The starting design was a 117-residue nanobody (VHH) modelled against a leucine-rich repeat domain-containing protein from Prevotella. It lay across a patch of loops rich in aromatic and acidic side chains, using all three CDRs and part of its framework.

Target, possibly one domain of the full protein: MTIPNSVTTIGDFAFCFCSGLTSVTIGNSVTTIGDYAFGGCSGLTSVTIPNSVTSIGEFAFQSCSGLTSVSIPNFVTSIGEYAFSHCPGLTSVTIGNSVTSIGDWAFRGCSGLTKLVFLAVEPPTCGEGVFEKVDKTSCQLLVPEESINKYKTADQWKEFLNILGYNGVDDVSVDTPDAVYEVYNLQGVRVGSGMREEEVSAGTLPHGVYILVSPQNRKKLKI

Starting nanobody: QVQLQESGGGLVEAGGSLRLSCLGSGLTLRDGLVGWFRQAPGKEREFVASINGRKDTTNYADSVKGRFTISRDNAKNTVYLQMSSLKPEDTAVYYCAGPGRRSQLVWGQGTQVTVSS

Backbone model:
Amino acid sequence: MTIPNSVTTIGDFAFCFCSGLTSVTIGNSVTTIGDYAFGGCSGLTSVTIPNSVTSIGEFAFQSCSGLTSVSIPNFVTSIGEYAFSHCPGLTSVTIGNSVTSIGDWAFRGCSGLTKLVFLAVEPPTCGEGVFEKVDKTSCQLLVPEESINKYKTADQWKEFLNILGYNGVDDVSVDTPDAVYEVYNLQGVRVGSGMREEEVSAGTLPHGVYILVSPQNRKKLKI
Amino acid sequence: QVQLQESGGGLVEAGGSLRLSCLGSGLTLRDGLVGWFRQAPGKEREFVASINGRKDTTNYADSVKGRFTISRDNAKNTVYLQMSSLKPEDTAVYYCAGPGRRSQLVWGQGTQVTVSS
């Protein structure tokens, strides 16, 4: 199912208990995913949240038991309470670099979670029980290299036994297939502008490692 | 045991008003998310209005904006739907729903609203 690019808001309860909904692509004008918008969508295995989204409501994906992974884009500043509670099929979550707060119980019952990537340099403030029923002894928490010690000392984050640095150049944020990049060599010189990733790979640049920068992301590409 | 109980439905002439109530028992509605929905005969259930006490926000379906007002009374653990300028198209069973204890969504039994022309 595709939500049109003309839509700016997914309202509260909009798709709740849509058991036949297996995937959703959200249009690039949506800024708000409302409270309980996809609550109880047990057949939903994938969701693509566009970079336009700034707010994910309370209970928005609660009990999406078939959901296996989710990436929260860089403009989201808060994750609502219970937003992903009781998503036991969720094995991987990536959260962009602007989240500052996570509501109560937001990932409670994500018992299958093995990889959790938080790109925020400062550990977000957690409400009560955010990671209750997450296996913190086996789940890898990947954070910015410079932030490892901050996460090791912050409430609830410090409960994870496996806090590791991620390569900040390797892309863990979601870009669309249409994303275009400013391209830099390792000396910081811009060598391309407005290029799609496949254009960089197929283009005239010498073999080597490059840094691709979009408004939402940056990543490393070896060609 | 968590229950929601709707009341205040009935028969009303077009242009009239009703106030529906959603009373919670075994849960607290004061700060939570509560939605009103309706289901007309032969139609799918549709969203009407919502209130989130924690965010101090309300939301309305386009078909009811300007005619319906959702509100809450925390002392009574009750959410209200004030309906005015009622039309025959508003005839339906009205349901309230909200998160129960530890995230379960709970539905009321429904209350019938019938608007005569």

Numbering runs sequentially along each chain and follows no antibody scheme. Binder L33, F37, F47 and L105 gathered around target F13. In CDR2, S50, N52, R54 and K55 faced the target's acidic D12, D35, E58 and E81, while CDR3 reached toward target F59, Q62 and Y82. Every structure here, and every gain, loss or lack of effect, is a computed estimate and was not measured.

The first variant carried S103A in CDR3. The serine had rested against target F59, Q62 and Y82, hydrogen bonding to Q62 and H86. Predicted affinity was about the same. Alanine still touched F59 and Y82, and its backbone bonded to target Y36, so the hydroxyl appeared dispensable. The starting design remained the current lead.

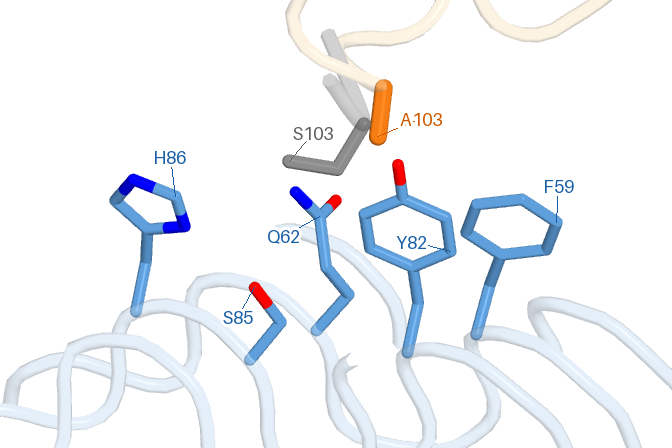
S103A beside target F59, Q62, Y82 and H86, with the old side chain in gray, the new one in orange and target residues in blue. These views use one predicted model apiece and draw its polar contacts as dashes; the text follows the consensus of the predictions, so the two can differ.

S103T added a methyl branch to that same serine, next to target F59, Q62 and Y82. It ranked level with the current lead. Threonine only grazed Q62, while binder R102 picked up a backbone hydrogen bond to Y82 and contact with target W105. These gains may have offset the losses.

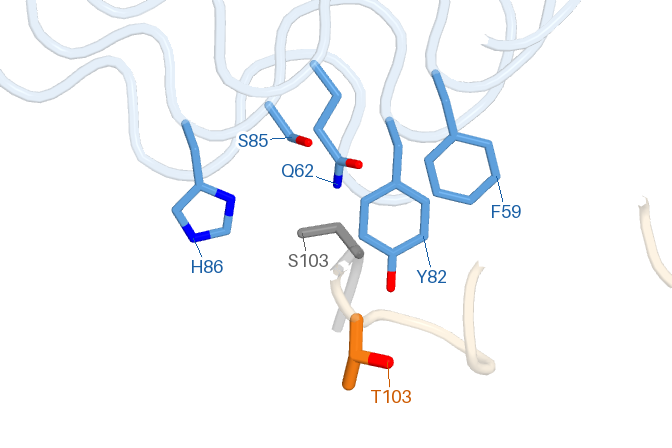
S103T with target F59, Q62, Y82 and H86.

In CDR2, N52L replaced an asparagine that hydrogen bonded to target D35 and E58. The substitution was predicted to be harmful. The leucine could not be placed reliably, but its side chain cannot donate hydrogen bonds, which probably made it a poor neighbor for those carboxylates.

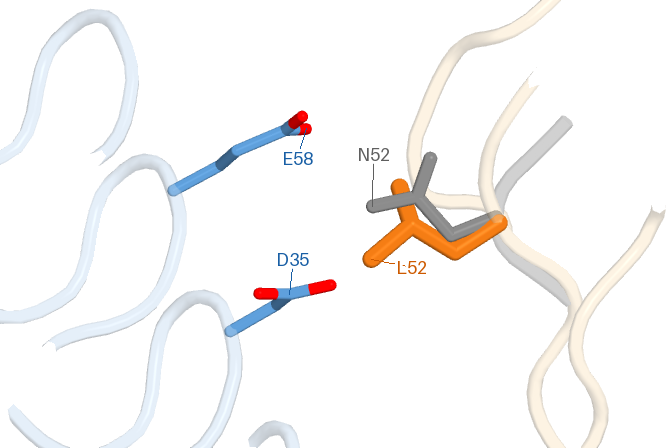
N52L laid onto the earlier design's pose, near target D35 and E58.

S50N changed another CDR2 residue, a serine bonded to target D12. This variant ranked worse and gave no dependable pose. Asparagine can also donate hydrogen bonds, so its extra bulk is a likelier explanation than its polarity.

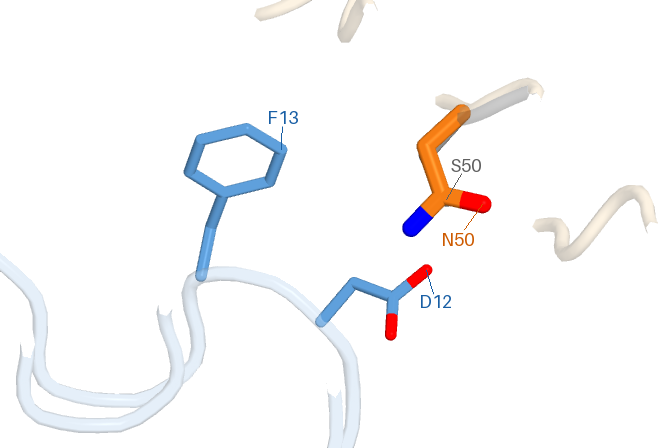
S50N laid onto the earlier design's pose, beside target D12 and F13.

Next came R102L, at a CDR3 arginine whose positive charge sat close to that of target R108. It was predicted to be harmless. Leucine made only glancing contact with target H86 and R108. Removing a like charge brought no evident benefit, perhaps because water and flexible side chains had already softened the repulsion.

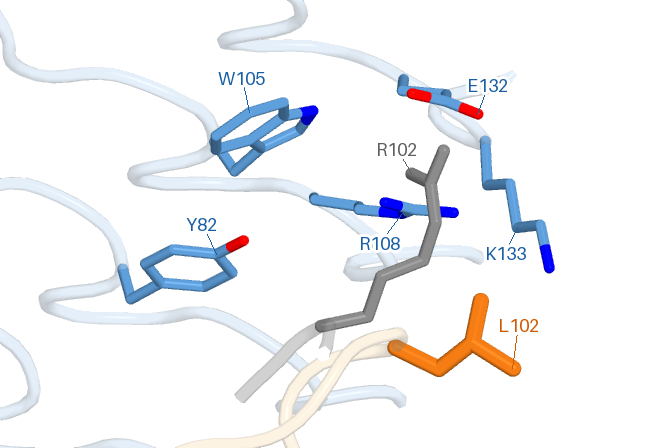
R102L among target Y82, W105, R108 and E132.

S103D put a negative charge in place of the serine that bonded to target Q62 and H86. The ranking hardly moved. The aspartate's placement was uncertain, but with alanine and threonine also tolerated, the serine's particular bonds seemed to count for little.

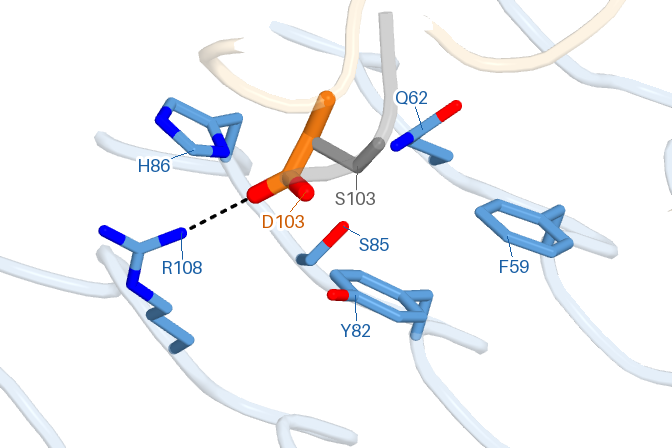
S103D with target F59, Q62, Y82, H86 and R108.

At the base of CDR3, A97M enlarged an alanine that had no consistent contact with the target. Affinity was expected to stay about where it was. No trustworthy pose emerged to show whether the longer side chain reached anything.

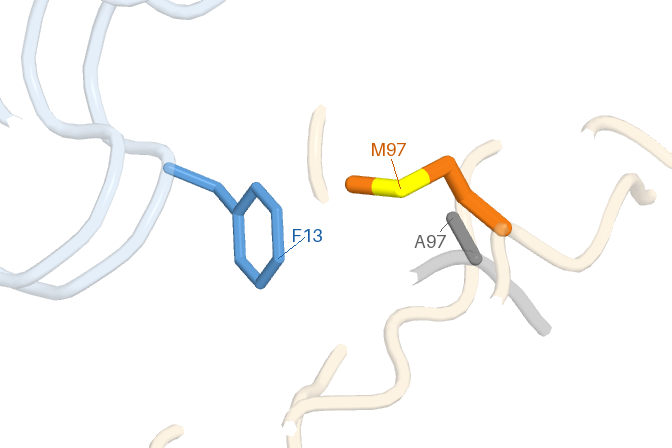
A97M and target F13.

G35S gave a side chain to a CDR1 glycine that just brushed target F13. Predicted affinity was lower. The geometry was unresolved, but glycine may leave room for the phenyl ring that even a serine would intrude on.

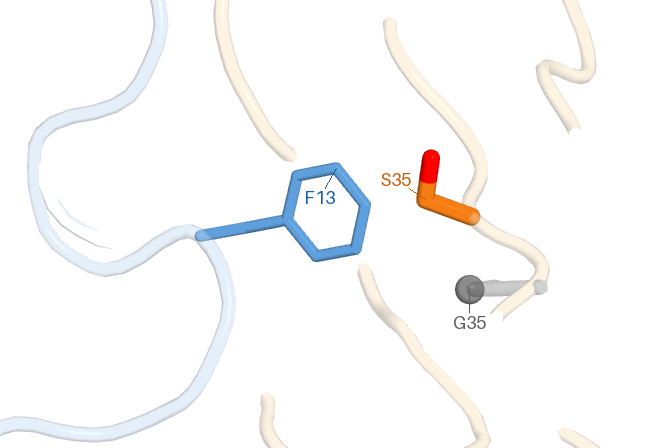
G35S beside target F13.

R102Y swapped the arginine near target R108 for an aromatic residue. It ranked alongside the starting design, which was still the current lead. Tyrosine lay against R108, a pairing that can be favorable between a ring and a cation, but here it apparently added little.

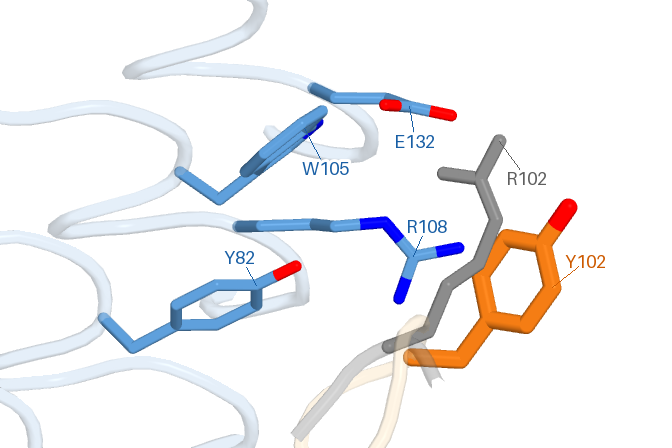
R102Y with target Y82, W105, R108 and E132.

R30S shortened a CDR1 arginine that made no lasting target contact. The variant ranked better and became the current lead. Serine did not engage the target either, but contacts changed elsewhere. Binder L33 now touched target D12, binder N52 bonded to D12, and framework E44 bonded to target S19. Meanwhile binder S50, N52 and R54 lost their respective links to target D12, E58 and E81. The effect was presumably indirect, and this exchange of contacts does not clearly explain it.

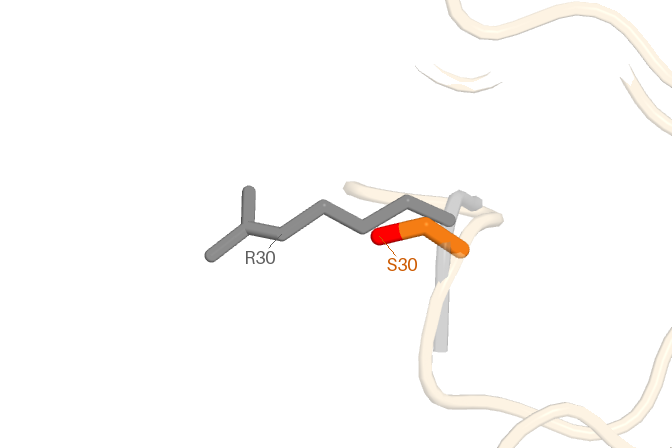
R30S with the old binder laid onto the new pose and no target residue close enough to draw.

With R30S carried forward, L33G removed the CDR1 side chain nestled against target D12, F13, D35 and Y36. This was expected to reduce affinity sharply. No reliable pose was found, though stripping away the leucine would plausibly leave a gap beside the aromatic rings and loosen the loop.

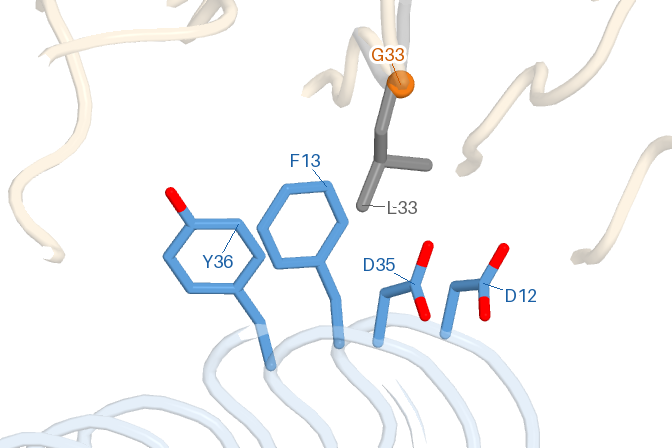
L33G laid onto the earlier design's pose, with target D12, F13, D35 and Y36.

P99R altered a CDR3 proline that had touched target F59 at the start but had no steady partner in the current lead. Predicted affinity was far higher, and this variant took over as the current lead. Arginine lay along target Y36 and F59 and formed salt bridges with target E58 and E81. It probably suited the site because its long stem and flat, charged tip can cover aromatic rings while reaching the acids beside them.

Its surroundings adjusted too. Binder R102 gained a backbone hydrogen bond to target E81 and a salt bridge with target D104, and binder F37 met target F17. Binder L33 drew away from target D35, and binder S103 lost its backbone bond to target Q62 and its contact with target Y82.

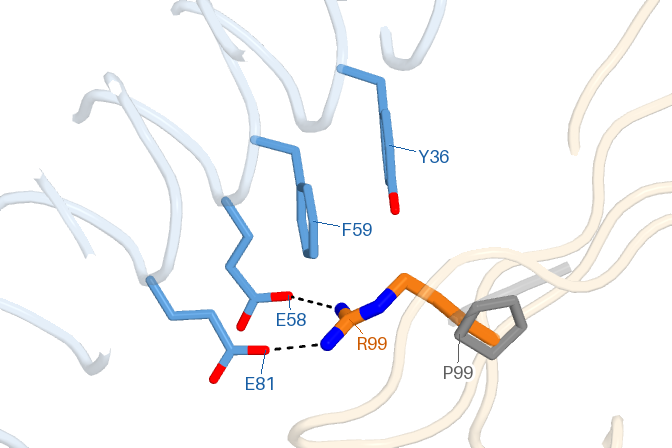
P99R with target Y36, E58, F59 and E81.

On the design carrying R30S and P99R, L105M exchanged a CDR3 leucine that sat against target F13 and Y36. It ranked worse. Methionine touched the same rings, but binder R102 lost its backbone bond to target E81. The branched, less flexible leucine may have held the loop in a better position.

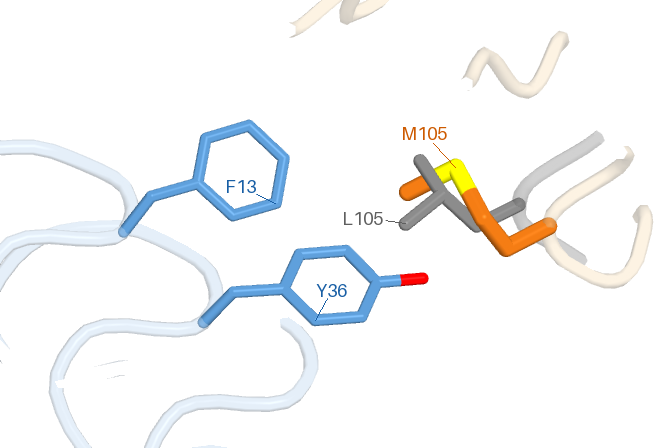
L105M next to target F13 and Y36.

L33Y introduced a phenol ring where leucine contacted target D12, F13 and Y36. The substitution was predicted to be very harmful. The model could not settle on a pose, but tyrosine was likely too large for the space, however aromatic its neighbors were.

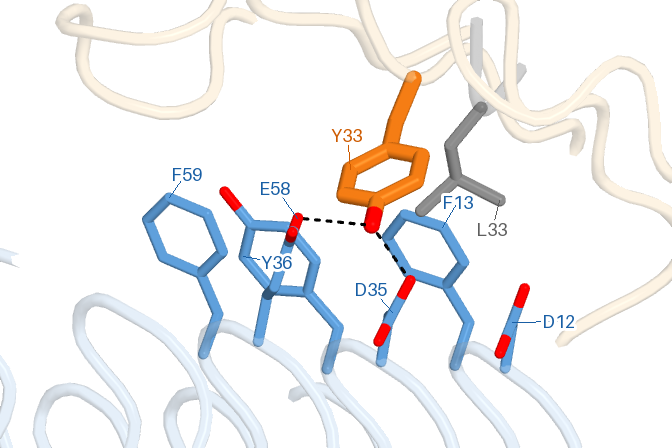
L33Y among target D12, F13, D35, Y36, E58 and F59.

S50E placed an acid at the CDR2 serine, which by now rested against target F13. Predicted affinity fell steeply, and the glutamate's position remained unclear. As with asparagine, crowding is a reasonable guess, here possibly compounded by repulsion from target D12.

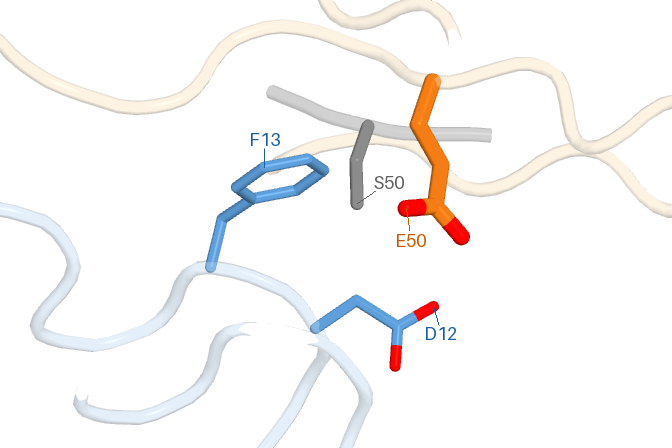
S50E beside target D12 and F13.

L33K brought a positive charge to the leucine's spot against target D12, F13 and Y36. It ranked far below the current lead and yielded no convincing pose. Although acids were nearby, the cost of burying an amine and losing the leucine's shape probably outweighed any attraction.

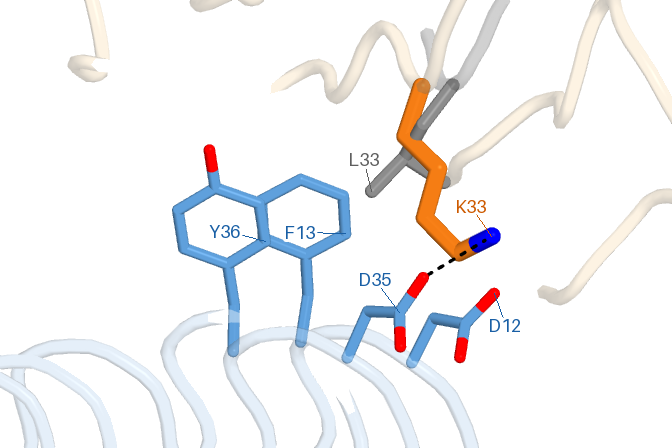
L33K with target D12, F13, D35 and Y36.

R99V substituted a short hydrophobic side chain for the arginine spanning target Y36, F59, E58 and E81. It was expected to reduce affinity greatly. Valine kept only the contact with F59, and the binder shifted. Binder L33 traded target D12 and Y36 for D35, and binder F37 left target F17. Hydrogen bonds returned from binder S50 to target D12 and from binder N52 to target E58, evidently without compensating. This suggests that P99R helped through arginine's reach and charge, beyond simply removing proline.

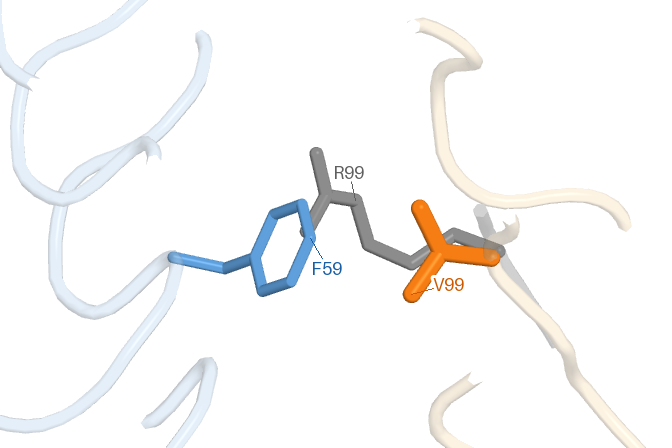
R99V near target F59, with the old binder laid onto the new pose.

L33F set a purely hydrophobic ring in place of the leucine touching target D12, F13 and Y36. The variant ranked far worse, with no pose firm enough to interpret. Taken with glycine, tyrosine and lysine, it implied that this position depends on leucine's size and shape as well as its nonpolar character.

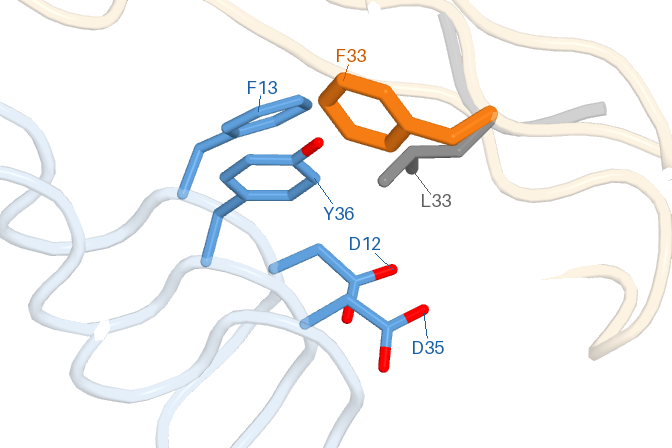
L33F laid onto the earlier design's pose, with target D12, F13, D35 and Y36.

The best design overall carried R30S and P99R. It ranked far better than the start, and its interface was predicted with moderate confidence.

Final nanobody: QVQLQESGGGLVEAGGSLRLSCLGSGLTLSDGLVGWFRQAPGKEREFVASINGRKDTTNYADSVKGRFTISRDNAKNTVYLQMSSLKPEDTAVYYCAGRGRRSQLVWGQGTQVTVSS

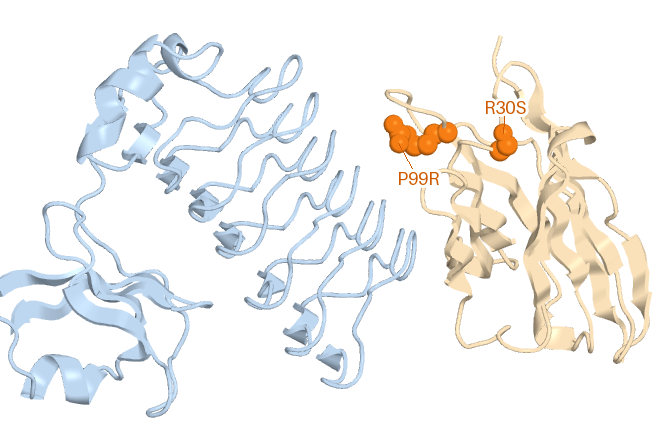
The whole final complex, with the target in pale blue, the binder in pale orange and the side chains changed by R30S and P99R as orange spheres.

For this target, the predictions favor a snug hydrophobic fit around its F13 and Y36, together with positive charge directed at its acidic loops. On the binder, that means leucine at 33, leucine over methionine at 105, and arginine at 99 to cover target Y36 and F59 while pairing with E58 and E81. Framework F37, F47 and W107 completed the modelled packing around target F13 and F17, and binder R54 and K55 added salt bridges, though none of these was varied.

The predictions also favor keeping binder G35 and S50 small, a hydrogen bond donor at 52, and serine over arginine at 30 for reasons that remain unclear. Binder positions 97, 102 and 103 tolerated what was tried, but only the starting design was probed there, and R102 ended up paired with target D104 and E128, so it may no longer be free to change. The substitutions to avoid are glycine, aromatics or lysine at 33, added bulk at 35 or 50, an acid near target D12, and hydrophobic replacements for N52 or R99, which face the target's carboxylates.